Designing an antibody Fv against a PilZ domain-containing protein

The target, a PilZ domain-containing protein from Polyangiaceae (residues unprefixed): MSYQGVERRRHRVYVTRNTEYHFRDSVCVAVRDRRSSSFRSAHLAHGLKLEGCIKIRPDGSEPSDTEPGIGDALFFLQPMSDGRPRQITTSRVERIDRPSKQDVMRYPSA

The starting Fv (heavy chain H: and light chain L:, each numbered sequentially): VH: EVQLQQSGPELVKPGASVKISCKASGYTFTHDEMHWVKQSHGKSLEWVGYTDLLDGYTGYNQKFKSKATLTLDNSSRTAYMELRSLTSEDSAVYYCVRDDDGIPLEGFDYWGQGTTLTVSS VL: DIKMTQSPSSMYASLGERVTITCKASQGISNYLSWFQQKPGKSPKTLIYRASNLADGVPSRFSGSGSGQDYSLTISSLEYEDMGIYYCLQDKSSPLTFGAGTKLELK

Every structure and binding outcome here is a computed prediction, not a measurement.

Problem: How does the starting design respond to D to E at position H:99, D to N at H:101 and Y to F at L:32?

Solution: Predicted affinity falls sharply, so the start remains the baseline. There, H:D99 forms salt bridges with R17 and R35, H:D101 hydrogen-bonds to S91 and L:Y32 rests against R34. The mutant cannot be placed reliably, leaving the cause unclear.

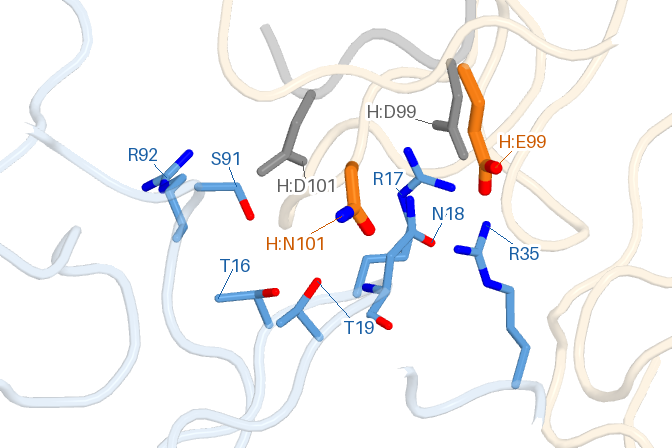
H:D101 to N and H:D99 to E overlaid on the baseline pose near R17, R35 and S91, with old side chains gray, new ones orange and target residues blue. The close-ups each come from a single predicted structure, whose polar contacts are dashed; the text goes by what most predictions agree on, which may be fewer bonds.

Problem: What follows from D to N at position H:101 with I to N at H:103?

Solution: Predicted affinity rises, and this mutant becomes the baseline. H:N101 still bonds to S91 and adds hydrogen bonds to the side chain and backbone of N18, plausibly because an amide can donate as well as accept them. H:103 trades contact with I56 and R92 for S91. Either mutation could supply the gain.

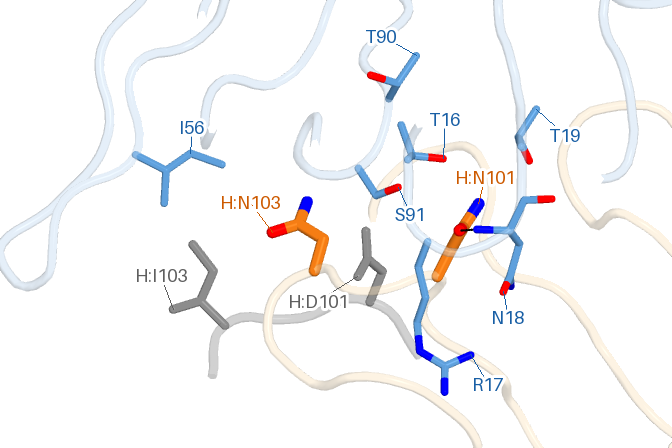
H:D101 to N and H:I103 to N, with N18, I56 and S91.

Problem: What about D to E at position H:99, D to N at H:100 and S to W at L:94?

Solution: The mutant ranks far lower, with no dependable binding mode. H:D99 and L:S94 both engage R35 in the baseline, while H:D100 has no lasting target contact.

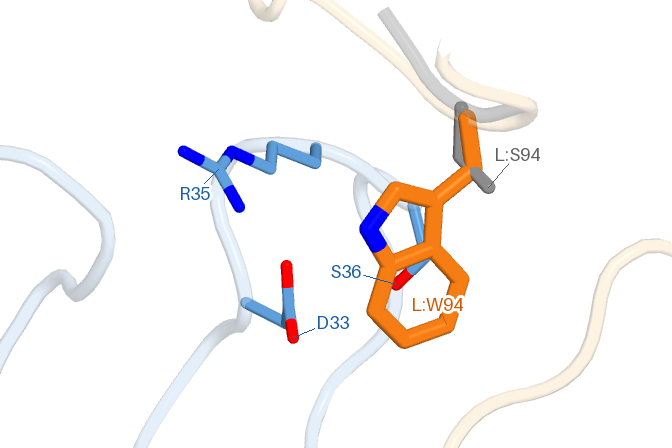
L:S94 to W, with D33, R35 and S36.

Problem: How do T to N at position H:30, E to D at H:33 and G to D at H:107 fare?

Solution: Predicted binding is much worse, and the pose is uncertain. H:T30 normally bonds to the T89 backbone, and H:G107 grazes R17. H:E33 reaches N18 and R35, which a shorter aspartate may fail to do.

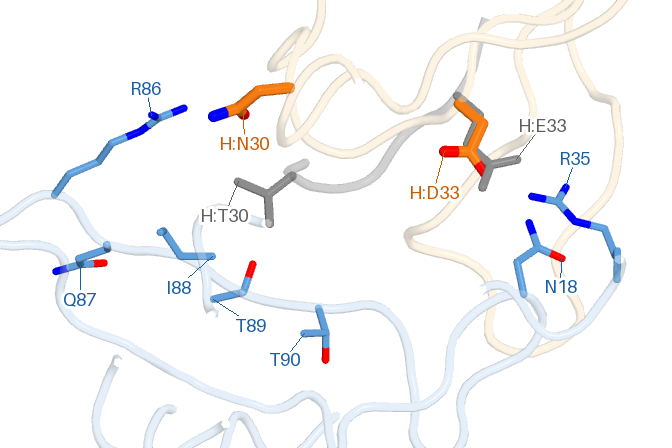
H:E33 to D and H:T30 to N overlaid on the baseline pose near N18, R35 and T89.

Problem: What comes of Y to Q at position H:57, E to Q at H:106 and G to Q at H:107?

Solution: Predicted affinity falls steeply, and no clear complex emerges. The two CDR-H3 residues only brush R17, whereas H:Y57 lies against R40. Losing that ring, a good surface for arginine, may contribute.

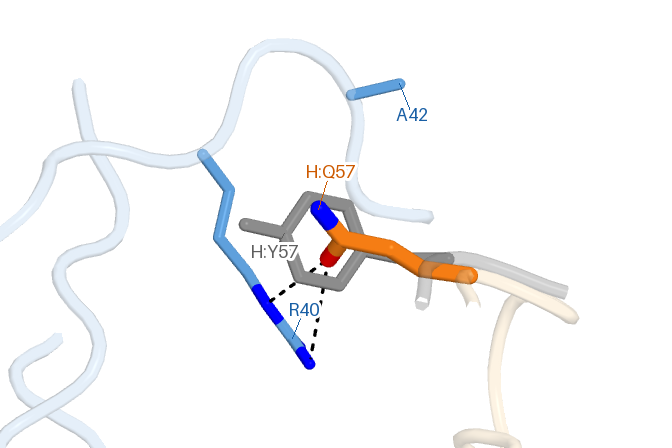
H:Y57 to Q, with R40 and A42.

Problem: Where does a mutant with T to E at position H:30, Y to H at H:50 and Y to L at L:32 rank?

Solution: It ranks far lower. Hydrogen bonds to T89 and D33 and packing against R34 are respectively at stake, but without a trustworthy pose their fate is unknown.

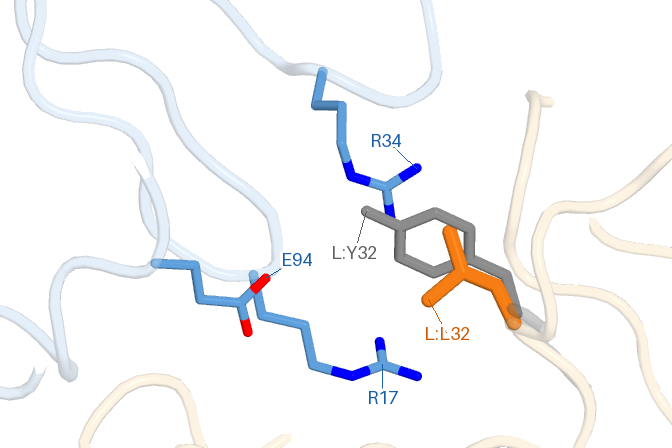
L:Y32 to L overlaid on the baseline pose near R17 and R34.

Problem: What happens with D to L at position H:52, D to E at H:99 and D to N at L:91?

Solution: The mutant is predicted to bind much worse and finds no settled placement. Besides lengthening a partner of R35, it removes the charges paired with R40 and R17, probably a costly loss on this basic surface.

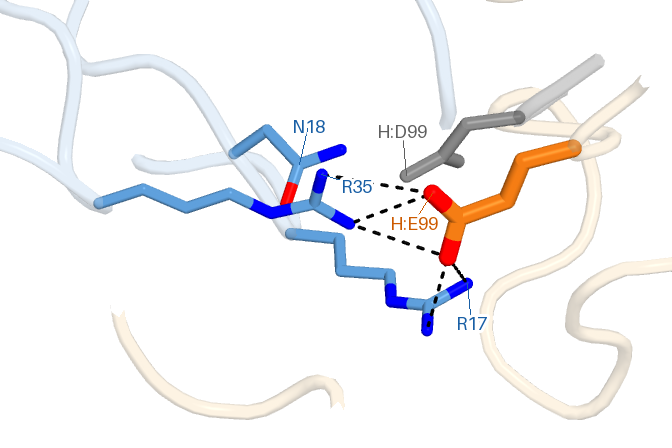
H:D99 to E, with R17, N18 and R35.

Problem: How does Y to F at position L:32 combine with S to W at L:94?

Solution: Predicted affinity falls heavily. The ring beside R34 loses its hydroxyl, and a small residue against R35 and S36 becomes bulky. The model is too uncertain to show which matters.

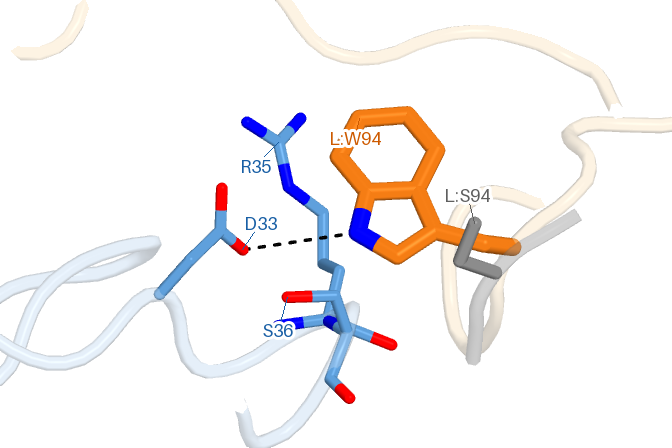
L:S94 to W, with D33, R35 and S36.

Problem: What results from E to Y at position H:33, D to E at H:99 and S to W at L:94?

Solution: The mutant is predicted to bind better and becomes the baseline. H:Y33 rests against N18, giving up glutamate's bonds to N18 and R35. H:E99 keeps aspartate's bonds to both and adds a salt bridge to R17. L:W94 exchanges a backbone bond to R35 for a hydrogen bond to D33, covering D33, R35 and S36. Nearby, L:D91 gains a salt bridge to R35, while H:Y50 releases D33.

Both H:E99 and L:W94 appear in earlier losing mutants, so context evidently matters. Perhaps replacing H:E33 lets the partners of R35 rearrange, though no mutant isolates this.

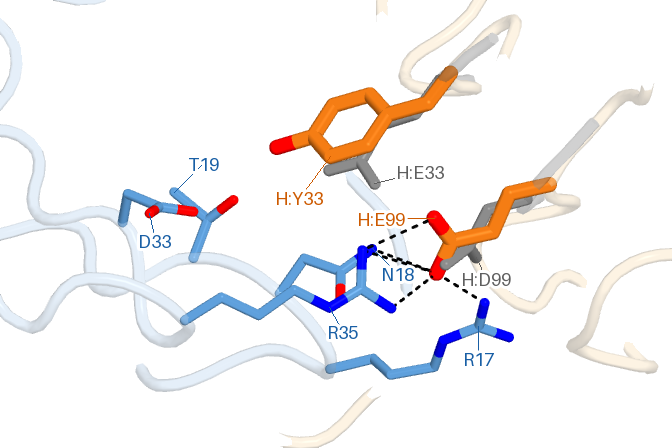
H:D99 to E and H:E33 to Y, with R17, N18 and R35.

Problem: What do G to L at position H:102 and L to Y at L:96 do?

Solution: Predicted affinity falls sharply, leaving no credible pose. H:G102 skims S91 and R92, and L:L96 sits against R35, so larger residues may crowd either site.

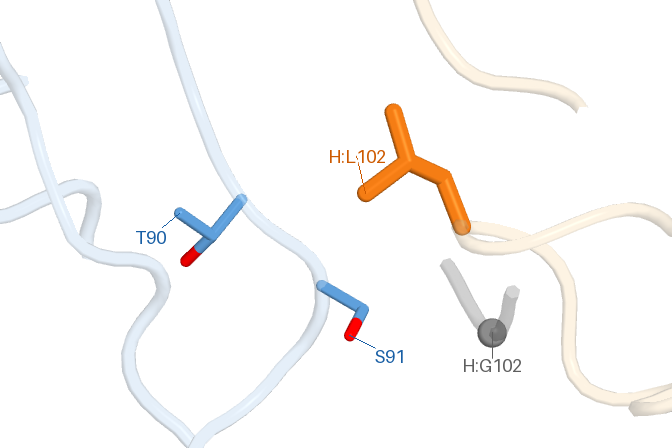
H:G102 to L overlaid on the baseline pose near T90 and S91.

Problem: How about D to E at position H:52, L to K at H:54 and L to G at L:96?

Solution: This mutant ranks much lower, its placement unresolved. It lengthens an acid paired with R40, puts a charge where leucine meets L44 and I88, and removes a side chain touching R35. Any of these could hurt.

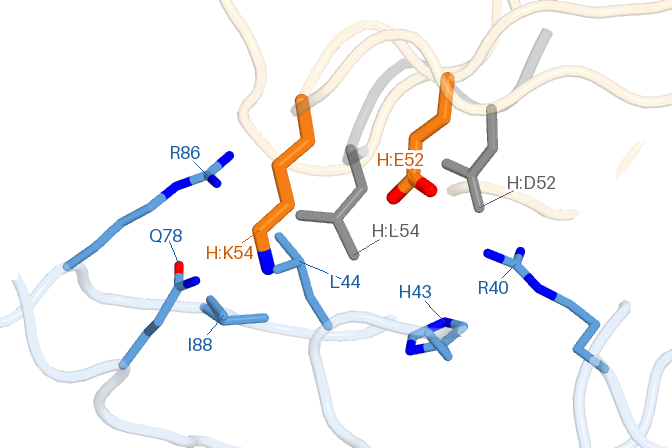
H:L54 to K and H:D52 to E overlaid on the baseline pose near R40, L44 and I88.

Problem: What follows from L to A at position H:54, S to P at L:93 and W to Q at L:94?

Solution: Predicted binding is far worse, with no reliable complex. Smaller side chains probably cover less of L44 and I88 and of D33, R35 and S36. L:S93 hardly meets R35, but proline could reshape its loop.

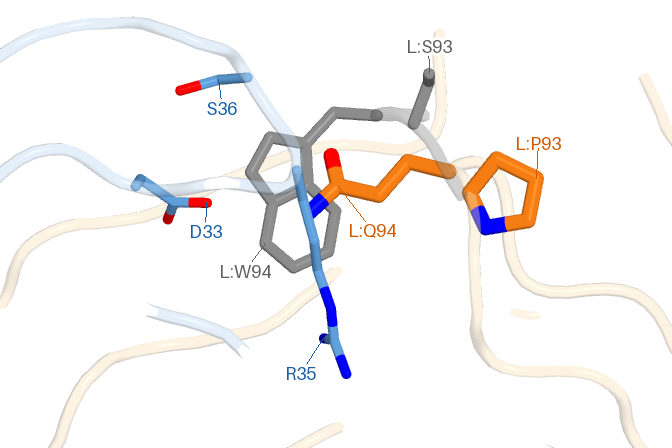
L:W94 to Q and L:S93 to P, with D33, R35 and S36.

Problem: How do T to S at position H:30, M to L at H:34 and L to M at H:54 fare?

Solution: The mutant ranks higher, and all three mutations enter the baseline. Flexible, nonpolar H:M54 keeps L44 and I88 and also reaches T90. H:30 still only grazes T89, and H:34 still lacks a steady contact. R17 gains contacts with L:Y32 and the L:D91 backbone but loses its bridge to H:E99. The wider packing may help, although methionine is not tested alone.

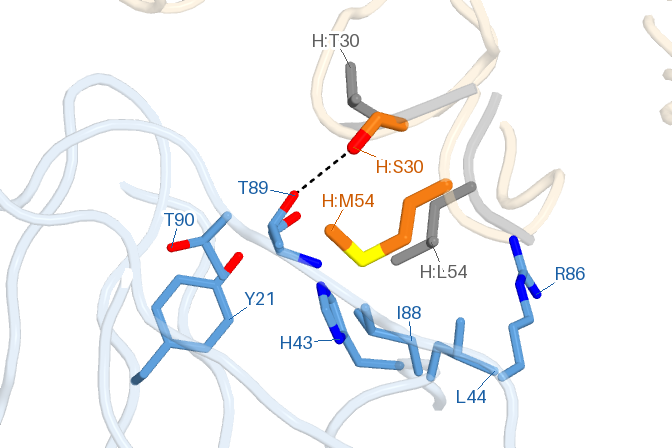
H:L54 to M and H:T30 to S, with L44, I88, T89 and T90.

Problem: What happens with S to Q at position L:93, W to Y at L:94 and L to W at L:96?

Solution: Predicted affinity falls greatly. L:93 and L:96 meet R35 much as before, while L:Y94 hydrogen-bonds to R35 but lacks tryptophan's contacts with D33 and S36. That loss may outweigh several new heavy-chain contacts.

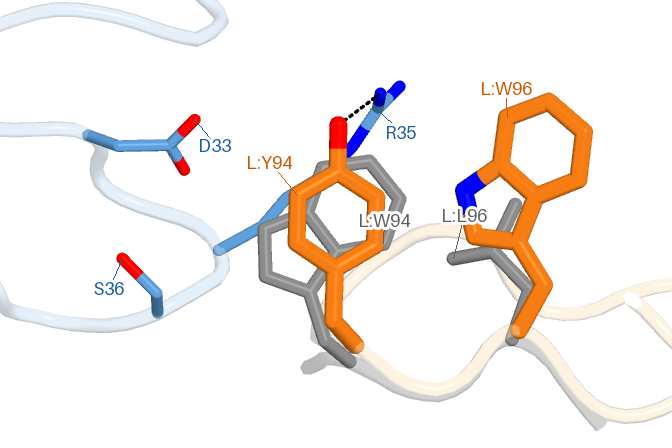
L:W94 to Y and L:L96 to W, with D33, R35 and S36.

Problem: What comes of M to D at position H:54 with W to Q at L:94?

Solution: The mutant is predicted to bind much worse. H:D54 scarcely reaches L44 and loses I88 and T90. L:Q94 bonds to the R35 backbone but gives up D33 and S36. Reduced packing at both sites is a likely cause.

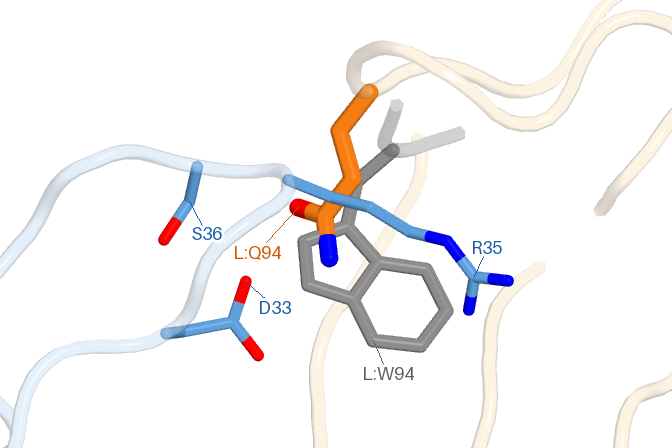
L:W94 to Q, with D33, R35 and S36.

Problem: Where do Y to I at position H:33, D to I at H:55 and Y to F at H:57 leave the design?

Solution: It ranks far lower, without a convincing pose. The baseline tyrosines lie against N18 and R40, and H:D55 bonds to R40 and the L44 backbone. An isoleucine side chain can make neither bond, which may contribute.

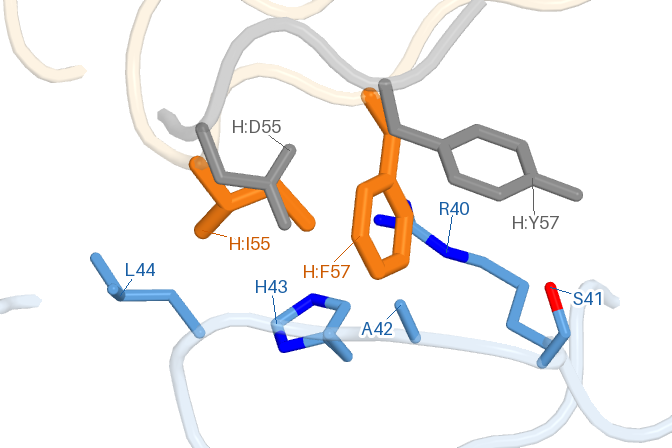
H:D55 to I and H:Y57 to F overlaid on the baseline pose near R40 and L44.

Problem: What about D to E at position H:55 with D to G at L:91?

Solution: Predicted affinity falls steeply, and the binding mode is unclear. Glycine cannot replace the salt bridges from L:D91 to R17 and R35, and a longer acid may fit poorly beside R40 and L44.

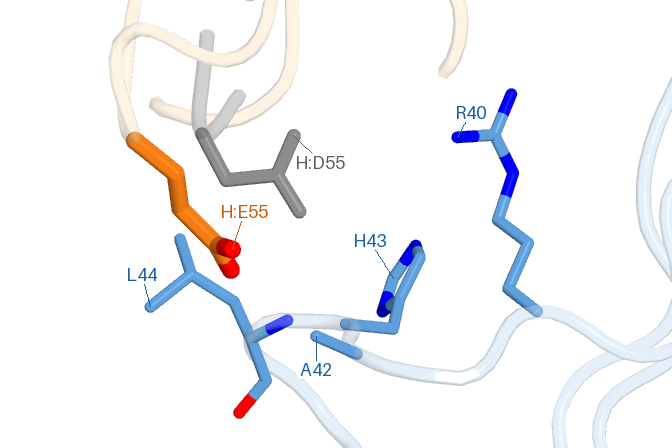
H:D55 to E, with R40 and L44.

The best design ranks far higher than the start and carries H:S30, H:Y33, H:L34, H:M54, H:E99, H:N101, H:N103 and L:W94.

Its sequence: VH: EVQLQQSGPELVKPGASVKISCKASGYTFSHDYLHWVKQSHGKSLEWVGYTDLMDGYTGYNQKFKSKATLTLDNSSRTAYMELRSLTSEDSAVYYCVREDNGNPLEGFDYWGQGTTLTVSS VL: DIKMTQSPSSMYASLGERVTITCKASQGISNYLSWFQQKPGKSPKTLIYRASNLADGVPSRFSGSGSGQDYSLTISSLEYEDMGIYYCLQDKSWPLTFGAGTKLELK

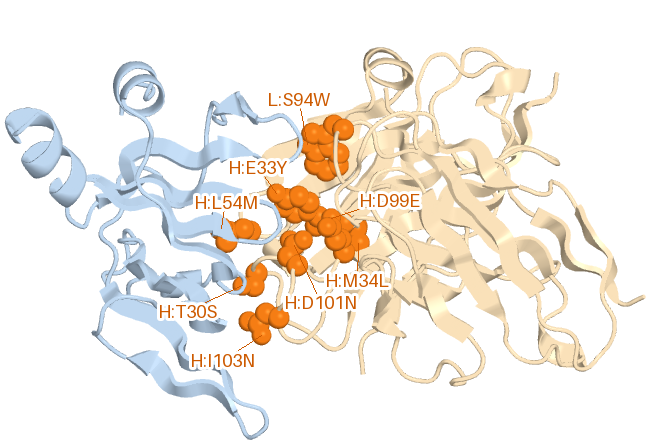
The final complex, with the target pale blue, the binder pale orange and side chains that differ from the start as orange spheres.

The predictions, moderately confident for this final interface, favor acids facing the target's arginines: H:D52 and H:D55 at R40, H:E99 at R35, and L:D91 at both R17 and R35. Around them they favor aromatic packing, with H:Y57 on R40, H:Y33 on N18, L:Y32 on R17 and L:W94 across D33, R35 and S36. An amide at H:101 suits N18 and S91, a long nonpolar side chain at H:54 suits L44, I88 and T90, and leucine at L:96 supports R35.

They disfavor mutants that remove those acids, shrink or charge H:54, replace L:W94, or add bulk at H:102 and L:96. Because every mutant combines mutations, these preferences are inferences, and a residue that ranks poorly in one combination can rank well in another.